A tryptophan in a loop, following a proline and a serine, is the landmark of this site on the DUF2513 domain-containing protein from Brucella. Helices rich in charged residues flank the loop. All structures and outcomes here are computed predictions, plausible but unverified by measurement.

The target sequence is: MKLEIDLMRDLLLHIEESASDPISSLTDIVIPSWSKEQIDYHVLQAQEAGFLQAHIDTMPMPEDPMRIEVHYEVMRLTFAGHEFLSAIRQPKHWKVIKSGAKGLGLASLSAIGSFAQAYAKSQIEKHFGVQI

The starting binder is an antibody Fv: VH: EVQLVQSGAEVKKPGESLKISCKGSGYKFSKSTISWVRQMPGKGLEWMGFIYAKYDTENYAPSFQGQVTISADKSISTAYLQWSSLKASDTAMYYCARLSQSGHRFYLDSWGQGTLVTVSS VL: DIQMTQSPSSLSASVGDRVTITCRASQSVSNYLAWYQQKPGKAPKLLIYAASSLQSGVPSRFSGSGSGTDFTLTISSLQPEDFATYYCQQDYDRLATFGQGTKVEIK

Modelled complex:
């Protein structure tokens, strides 16, 4: 299962929006045009990256051990999850960050997050003429 | 009632730019996904890509990546398909369609009437 | 890319005939398959989703079956209004690939 950065962004946005709801956890997230298996994998990846407060159980599927069965209760984004999302939230910035990451061959959430933070810093410095 | 109303037919020359539109009504456009589908004269349907208006996320079929731009304006419930430089091979019928879901399954349940684009010298 | 191949490319049948159209995927698409009908000069219309689920308002003479790589659309008793082109579409890999279409002509 490949990591899809567009799905990660949409997933974090969805969780942030739903966490302001009185419902205490999310158990069956649906995001248009993404499969259940892709969403479940990204929930697992987001928790492993430290972006989610969640309870997750995993096991190989009996009929296809290259696929995983994922059961989760997602409560909210962590502080790290909010920080990652803040760097990629704006659609115009995200389009630039994606293009730059592809051009640099960046493939990990950590590398993309660092690039997004550097991009945000450069925009602040350019706009206000200051060094941070 | 869900409706998708597309902009009118276009007659263009190679090298010209074009932006066609798809206006949605009868549902919450800002939470929807709109796909674009090409049908060349006498040929089948080709999926071009989509825009998820809620998060402004687009995706393209590989053969259309870099060839067209898909966008949306949530404030007027409208999706767009645009070319910076048309080719004669862009002559086709273009449909927009709304993506619907049942659980984790997706399907194109509402279609616009189509926009005929003719590109000729 | 997942390739979708329909068979036959065209057929002619009489009113009342049972008509079967097949769709084959180059790799498994599970049940992420839909069937569409397109009449001349009209936009496509959804018939079947999730391989076998009938869309609301579609006559019960239409049915879909199959999973994995092999799928079938069946019209149990062909009617004059069923002459059209039929397309399968997979949505397993987000690329929404269509089959090439099957034209059904009424004798």
């Amino acid at each position: 299962m490949k990591l899809e950065i567009d799905l990660m962004r949409d997933l974090l946005l969805h969780i942030e929006e739903s966490a302001s709801d009185p419902i205490s956890s999310l158990t069956d997230i649906v995001i248009p045009s993404w499969s259940k298996e892709q969403i479940d994998y990204h929930v697992l990846q987001a928790q492993e990256a430290g972006f989610l407060q969640a309870h997750i159980d995993t096991m190989p599927m009996p009929e296809d051990p290259m696929r995983i069965e994922v059961h989760y209760e997602v409560m909210r984004l962590t502080f790290a999850g909010h920080e990652f999302l803040s760097a990629i939230r704006q659609p115009k910035h995200w389009k630039v960050i994606k293009s730059g990451a592809k051009g640099l061959g960046l493939a990990s959430l950590s590398a993309i997050g660092s690039f997004a933070q550097a991009y945000a810093k450069s925009q602040i410095e350019k706009h206000f003429g200051v060094q941070i | 009632e869900v409706q998708l109303v597309q902009s009118g037919a276009e007659v263009k020359k190679p090298g010209e730019s074009l932006k066609i539109s798809c206006k949605g009504s009868g549902y919450k456009f800002s939470k929807s996904t709109i796909s674009w589908v090409r049908q060349m004269p006498g040929k089948g349907l080709e999926w071009m890509g989509f825009i998820y208006a809620k998060y402004d996320t687009e995706n393209y079929a590989p053969s259309f990546q870099g060839q067209v731009t898909i966008s949306a304006d949530k404030s007027i419930s409208t999706a767009y398909l645009q070319w910076s430089s048309l080719k004669a091979s862009d002559t086709a019928m273009y449909y927009c369609a709304r993506l619907s879901q049942s659980g984790h399954r997706f399907y194109l349940d509402s279609w616009g009437q189509g926009t005929l684009v003719t590109v000729s010298s | 890319d997942i390739q979708m191949t329909q068979s036959p490319s065209s057929l002619s049948a009489s009113v009342g005939d049972r008509v079967t159209i097949t769709c084959r995927a180059s790799q498994s698409v599970s049940n992420y398959l839909a069937w569409y009908q397109q009449k001349p000069g009209k936009a496509p219309k959804l018939l079947i989703y999730a391989a076998s689920s009938l869309q609301s308002g579609v006559p019960s003479r239409f049915s879909g079956s199959g999973s994995g790589t092999d799928f079938t659309l069946t019209i149990s008793s062909l009617q004059p209004e069923d002459f059209a082109t039929y397309y399968c579409q997979q949505d397993y890999d987000r690329l929404a690939t269509f089959g090439q279409g099957t034209k059904v002509e009424i004798k």

Binder residues are marked HC for the heavy chain or LC for the light chain, and unmarked residues belong to the target. Numbering runs sequentially along each chain. The template is the best design so far, initially the starting antibody.

Is a mutant with glycine in place of HC Asp56, tyrosine in place of HC Thr57, leucine in place of HC Gly103 and serine in place of LC Arg94 predicted to bind more strongly? No, it is predicted to bind far more weakly. In the template, HC Asp56 forms a salt bridge with Lys95, HC Thr57 hydrogen-bonds to Asp10, and LC Arg94 lies against Ser33 and Trp34. The mutant cannot be placed reliably, so which change matters most is unknown.

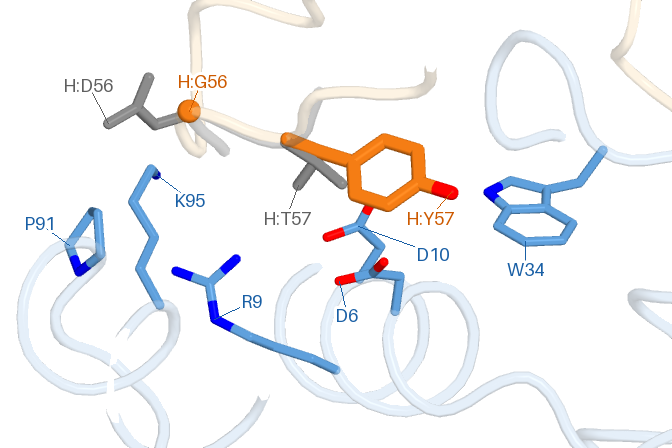
Tyrosine in place of HC Thr57 and glycine in place of HC Asp56 are overlaid on the template's pose, with old side chains gray, new ones orange, and target residues including Asp10 and Lys95 blue. In every panel, a dashed line is a polar contact in that particular model; some don't hold up in repeat predictions, and the text doesn't count them.

Does leucine in place of HC Tyr55 hurt or help predicted binding? It hurts. This CDR-H2 tyrosine hydrogen-bonds to Glu17 and the backbone of His14, while its own backbone bonds to Arg9. Leucine keeps the packing against Asp10 and Leu13 but loses those bonds, and neighboring HC Lys54 loses its salt bridge to Glu17. A purely hydrophobic side chain seems a poor match for this polar helix face.

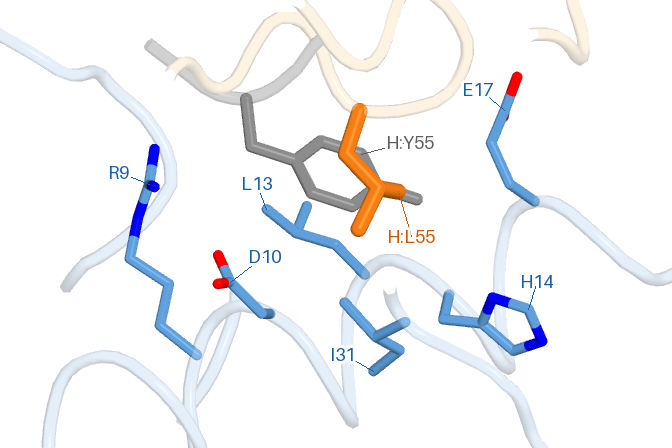
Leucine in place of HC Tyr55 is shown with Asp10, Leu13, His14 and Glu17.

Would asparagine in place of HC Thr33, aspartate in place of both HC Tyr55 and HC Thr57, and glycine in place of HC Asp56 be preferred over the template? No, the template is expected to bind far better. HC Tyr55 and HC Thr57 both touch Asp10, so aspartates there probably meet repulsion, and glycine cannot form a salt bridge to Lys95. Without a dependable pose, this remains inference.

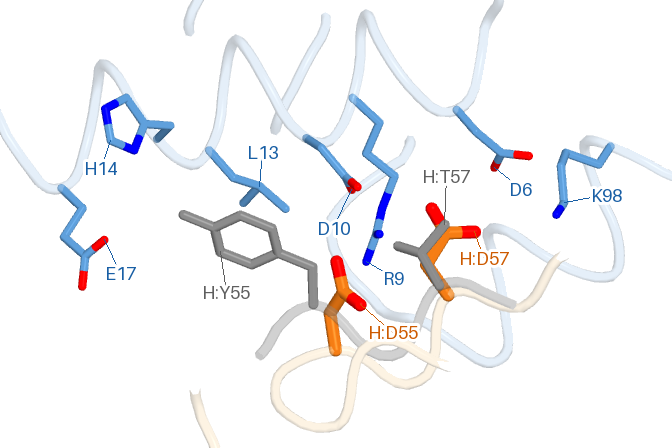
Aspartates in place of HC Tyr55 and HC Thr57 are overlaid on the template's pose near Arg9, Asp10 and Glu17.

Suppose a mutant has asparagine in place of HC Tyr55, phenylalanine in place of HC Gly103, tryptophan in place of HC His104 and glutamine in place of HC Phe106. Is that an upgrade? No, it is a large predicted downgrade. The edits remove the rings resting on Leu13 and Pro32 and add bulk to CDR-H3 near Val30. Lost packing and crowding are both plausible, but the mutant's placement is too uncertain to tell.

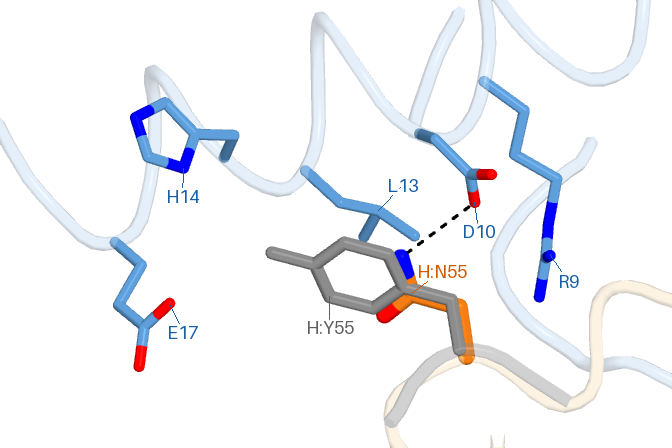
Asparagine in place of HC Tyr55 appears beside Asp10, Leu13 and Glu17.

Is stronger binding predicted with serine in place of HC Thr33, arginine in place of HC Tyr52, tyrosine in place of HC Phe106 and valine in place of LC Arg94? No, modelled binding is far weaker. All the original residues border the loop from Pro32 to Trp34, so much of the surface holding it changes at once. No trustworthy pose emerges, and no single edit can be blamed.

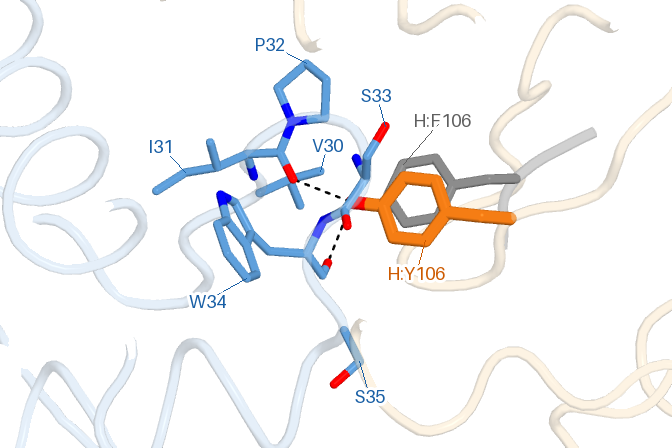
Tyrosine in place of HC Phe106 is shown with Pro32, Ser33 and Trp34.

Does leucine in place of HC His104 hurt or help? It hurts predicted binding. Both side chains rest against Val30 and Lys36, but only histidine hydrogen-bonds to Asp28. Since the packing survives, the polar ring nitrogens are probably what this CDR-H3 position misses.

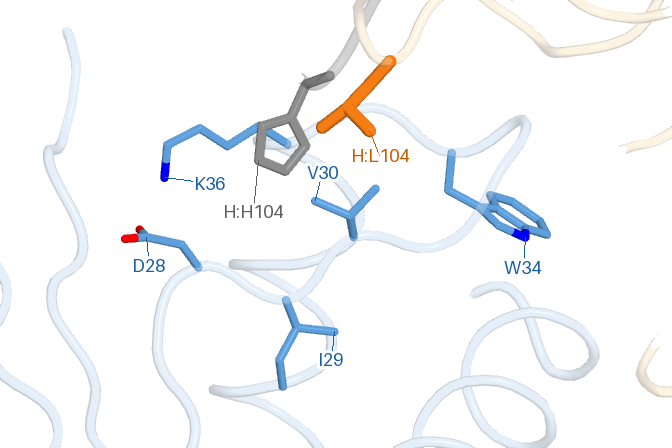
Leucine in place of HC His104 appears with Asp28, Val30 and Lys36.

Would histidine in place of both HC Tyr52 and HC Tyr55, with leucine in place of LC Arg94, be preferred? No, the template is predicted to bind far better. Histidine is shorter than tyrosine and may fall short of Pro32 and Glu17, the tyrosines' respective partners, while leucine alters the surface against Trp34. The mutant has no reliable pose to confirm this.

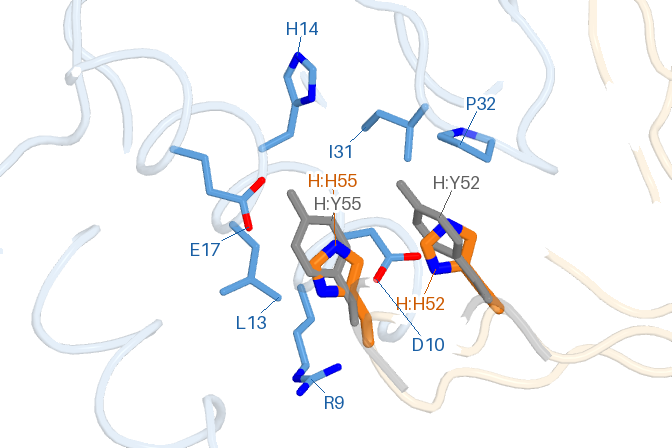
Histidines in place of HC Tyr52 and HC Tyr55 are shown with Asp10, Glu17 and Pro32.

Suppose the only edit is tyrosine in place of HC Phe106. Is that an upgrade? Yes, it is a predicted upgrade. The ring still covers Pro32 and Ser33 and now reaches Trp34, with new hydrogen bonds to the backbone of Ile31 and Trp34. HC His104 also gains a bond to the Ile29 backbone. Loops often leave backbone groups unpaired, and the added hydroxyl seems to satisfy them. This mutant becomes the template.

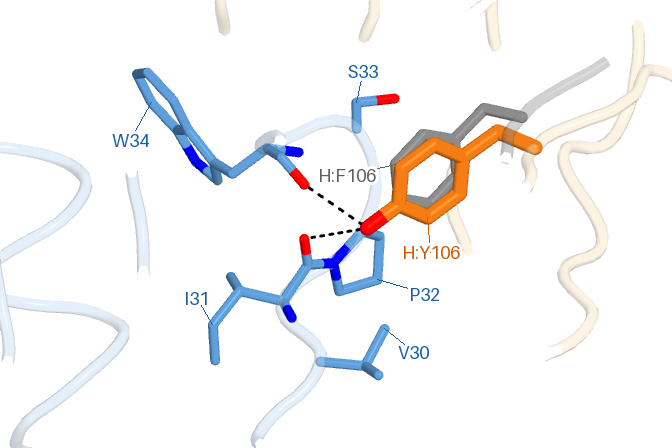
Tyrosine in place of HC Phe106 appears beside Ile31, Pro32, Ser33 and Trp34.

Is a mutant with glutamate in place of HC His104 predicted to bind more strongly? No, its computed binding is far weaker. Glutamate keeps only the Lys36 contact, giving up Val30 and the Ile29 backbone, and elsewhere the HC Asp56 backbone loses its bond to Lys95. A negative charge near Asp28 may compound the lost packing.

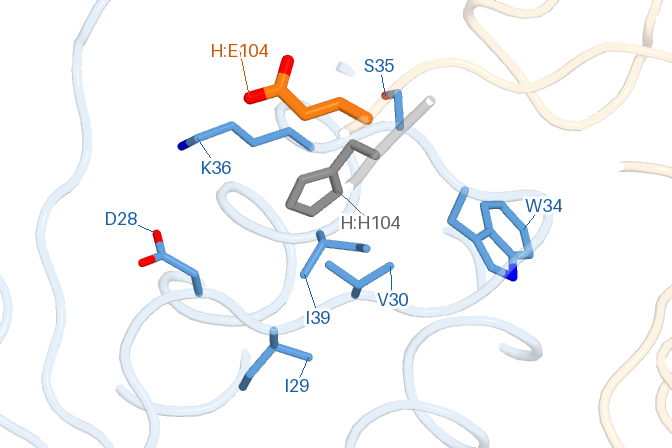
Glutamate in place of HC His104 is shown with Asp28, Ile29, Val30 and Lys36.

Do aspartate in place of both HC Lys28 and HC Glu58, threonine in place of HC Tyr55 and histidine in place of HC Tyr106 hurt or help? Together they help predicted binding. HC Thr55 gives up the bonds to His14 and Glu17 but, unlike leucine earlier, hydrogen-bonds to Asp10 and keeps the backbone bond to Arg9. HC Asp58 forms salt bridges with Lys95 and Lys98, where glutamate reaches only Lys95. HC His106 releases Ile31 and Pro32 but keeps the Trp34 backbone bond, and HC position 28 has no lasting contact either way. The new polar pairings may outweigh the losses, though none is isolated. All these edits enter the template.

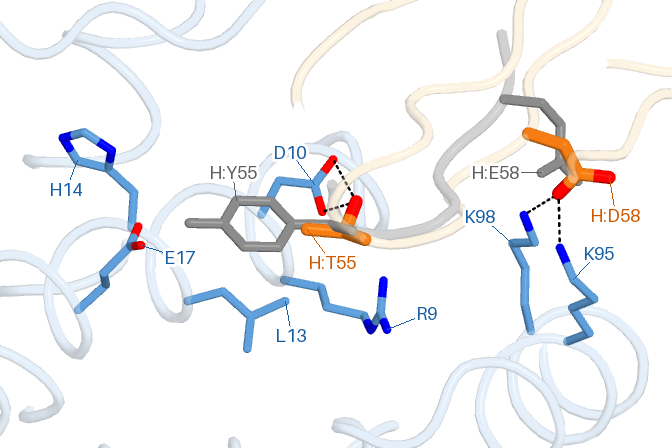
Threonine in place of HC Tyr55 and aspartate in place of HC Glu58 appear with Asp10, Leu13, Lys95 and Lys98.

Would asparagine in place of HC Phe50, glutamine in place of HC Asp56 and histidine in place of HC Leu99 be preferred? No, the template is expected to bind better. HC Asn50 only grazes Ser33, which phenylalanine presses against, and both HC His99 and HC Gln101 lose Pro32. HC Gln56 keeps Pro91 and adds a backbone bond to Lys95, apparently too little to offset the thinner nonpolar lining around the loop.

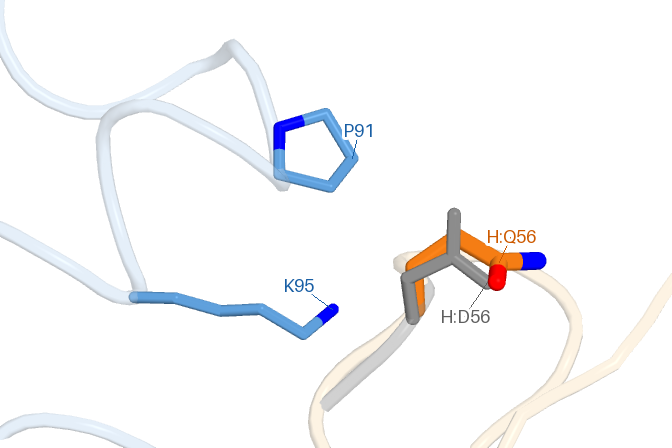
Glutamine in place of HC Asp56 is shown with Pro91 and Lys95.

Suppose a mutant has leucine in place of HC Tyr52, lysine in place of HC Thr57 and glutamate in place of LC Arg94. Is that an upgrade? No, it is a large predicted downgrade. In the template, HC Tyr52 touches Asp10 and Pro32, HC Thr57 hydrogen-bonds to Arg9 and Asp10, and LC Arg94 pairs with Glu4. The edits could set lysine against Arg9 and glutamate against Glu4, both repulsive, although the mutant's pose is unresolved.

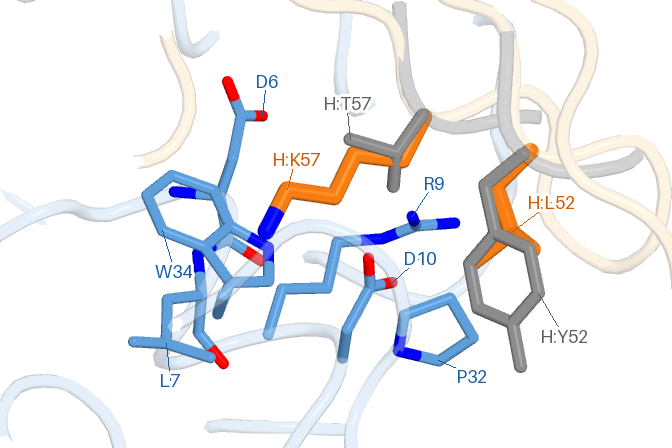
Lysine in place of HC Thr57 and leucine in place of HC Tyr52 are overlaid on the template's pose near Arg9, Asp10 and Pro32.

Is stronger binding predicted with glutamate in place of HC Asp56, phenylalanine in place of LC Tyr92 and proline in place of LC Leu95? Yes, modelled binding is far stronger. HC Glu56 keeps Pro91 and adds a backbone bond to Lys95, while LC Phe92 meets Ser35 and Glu37 just as tyrosine does. Neither residue at LC position 95 touches the target consistently. Elsewhere, HC Phe50 reaches Trp34 and LC Asp93 hydrogen-bonds to Gln38, though it also nears the like-charged Glu4, and HC His104 loses its Ile29 bond. Proline restricts the backbone and might shape CDR-L3 favorably, but this mutant cannot separate the edits. All are carried into the template.

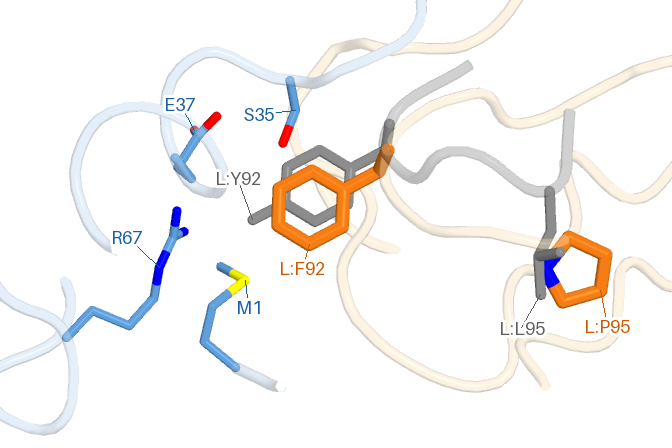
Phenylalanine in place of LC Tyr92 and proline in place of LC Leu95 appear with Ser35 and Glu37.

Does aspartate in place of HC Glu56 hurt or help? Neither, as predicted binding is about the same. Both acids rest on Pro91 and bond to Lys95 through their backbone, so side-chain length seems unimportant here and unlikely to explain the preceding gain. The template keeps glutamate.

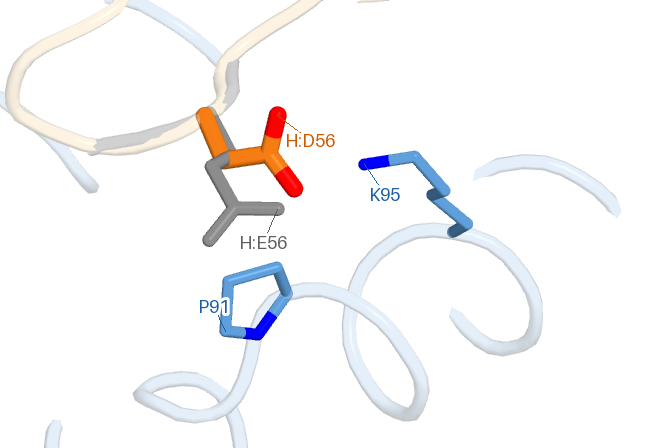
Aspartate in place of HC Glu56 is shown with Pro91 and Lys95.

Would tryptophan in place of HC Phe50, serine in place of HC Gly103, arginine in place of LC Tyr32 and tyrosine in place of LC Phe92 be preferred? No, the template is predicted to bind better. The HC edits leave their contacts unchanged. LC Arg32 gains a salt bridge to Glu37 but forfeits tyrosine's contact with Ser35 and its bond to the Lys36 backbone. LC Tyr92 leaves Ser35 and Glu37, and LC Asp93 loses Gln38. The new charge pair seemingly cannot replace this broader light-chain fit.

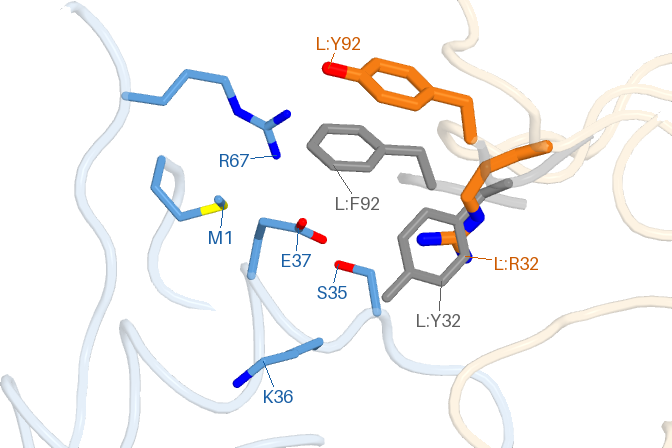
Arginine in place of LC Tyr32 and tyrosine in place of LC Phe92 appear with Ser35, Lys36 and Glu37.

Suppose tyrosine in place of LC Phe92 stands alone. Is that an upgrade? No, the prediction is more of a wash. Tyrosine keeps the Ser35 and Glu37 contacts and adds a hydrogen bond to Arg67 without evident benefit, so the template keeps phenylalanine. With reversal making little difference here or at HC position 56, LC Pro95 is the likeliest source of the earlier large gain, although it is never tested alone.

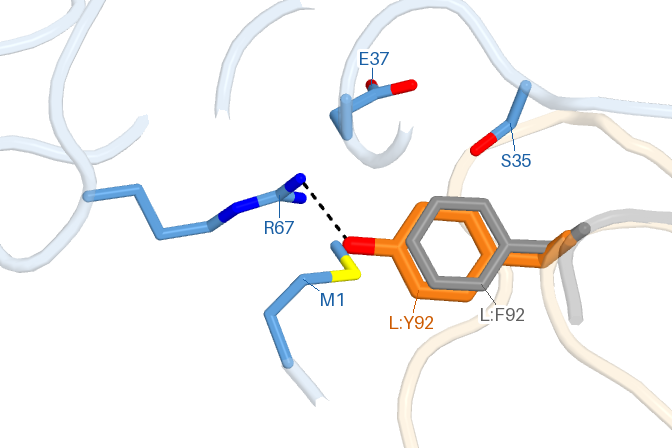
Tyrosine in place of LC Phe92 is shown with Ser35, Glu37 and Arg67.

Is a mutant with glutamate in place of HC Tyr52 predicted to bind more strongly? No, it is expected to bind more weakly. Tyrosine spans Asp10 and Pro32, whereas glutamate loses that packing and brings a negative charge close to Asp10. HC Thr55 also stops packing against Asp10. New hydrogen bonds to Ser33 from HC Glu52 and HC Thr33 apparently fail to compensate, and the template stands.

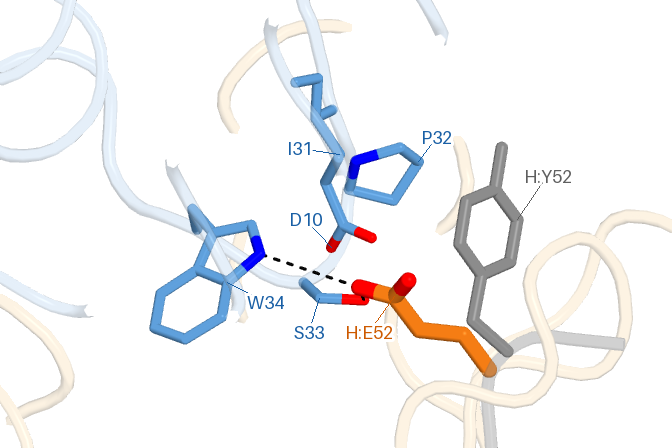
Glutamate in place of HC Tyr52 appears with Asp10, Pro32 and Ser33.

The best design overall carries HC Asp28, HC Thr55, HC Glu56, HC Asp58, HC His106, LC Phe92 and LC Pro95. Its interface is confidently modelled, and it is predicted to bind far better than the starting antibody.

Its sequence is: VH: EVQLVQSGAEVKKPGESLKISCKGSGYDFSKSTISWVRQMPGKGLEWMGFIYAKTETDNYAPSFQGQVTISADKSISTAYLQWSSLKASDTAMYYCARLSQSGHRHYLDSWGQGTLVTVSS VL: DIQMTQSPSSLSASVGDRVTITCRASQSVSNYLAWYQQKPGKAPKLLIYAASSLQSGVPSRFSGSGSGTDFTLTISSLQPEDFATYYCQQDFDRPATFGQGTKVEIK

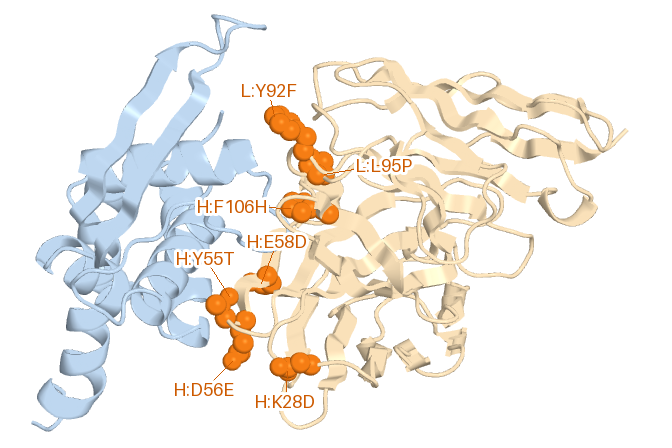
The whole final complex shows the target in pale blue, the binder in pale orange, and side chains that differ from the start as orange spheres.

The predictions favor a binder that encloses the loop from Pro32 to Trp34 with aromatic and nonpolar side chains, here HC Phe50, HC Tyr52 and HC Leu99, with LC Arg94 alongside. HC position 106 suits a ring that can hydrogen-bond to the loop's backbone, and histidine at HC position 104 combines packing on Val30 with a bond to Asp28. LC Tyr32 and either phenylalanine or tyrosine at LC position 92 cover Ser35 and Glu37, probably with indirect support from LC Pro95.

Along the helices, the predictions favor neutral hydroxyl-bearing residues at HC positions 55 and 57 beside Asp10, HC Lys54 opposite Glu17, and acids at HC positions 56 and 58 near Lys95 and Lys98. They disfavor negative charges near Asp10 or Asp28, leucine where a side chain supplies a hydrogen bond, and polar replacements that thin the packing around Pro32 and Ser33.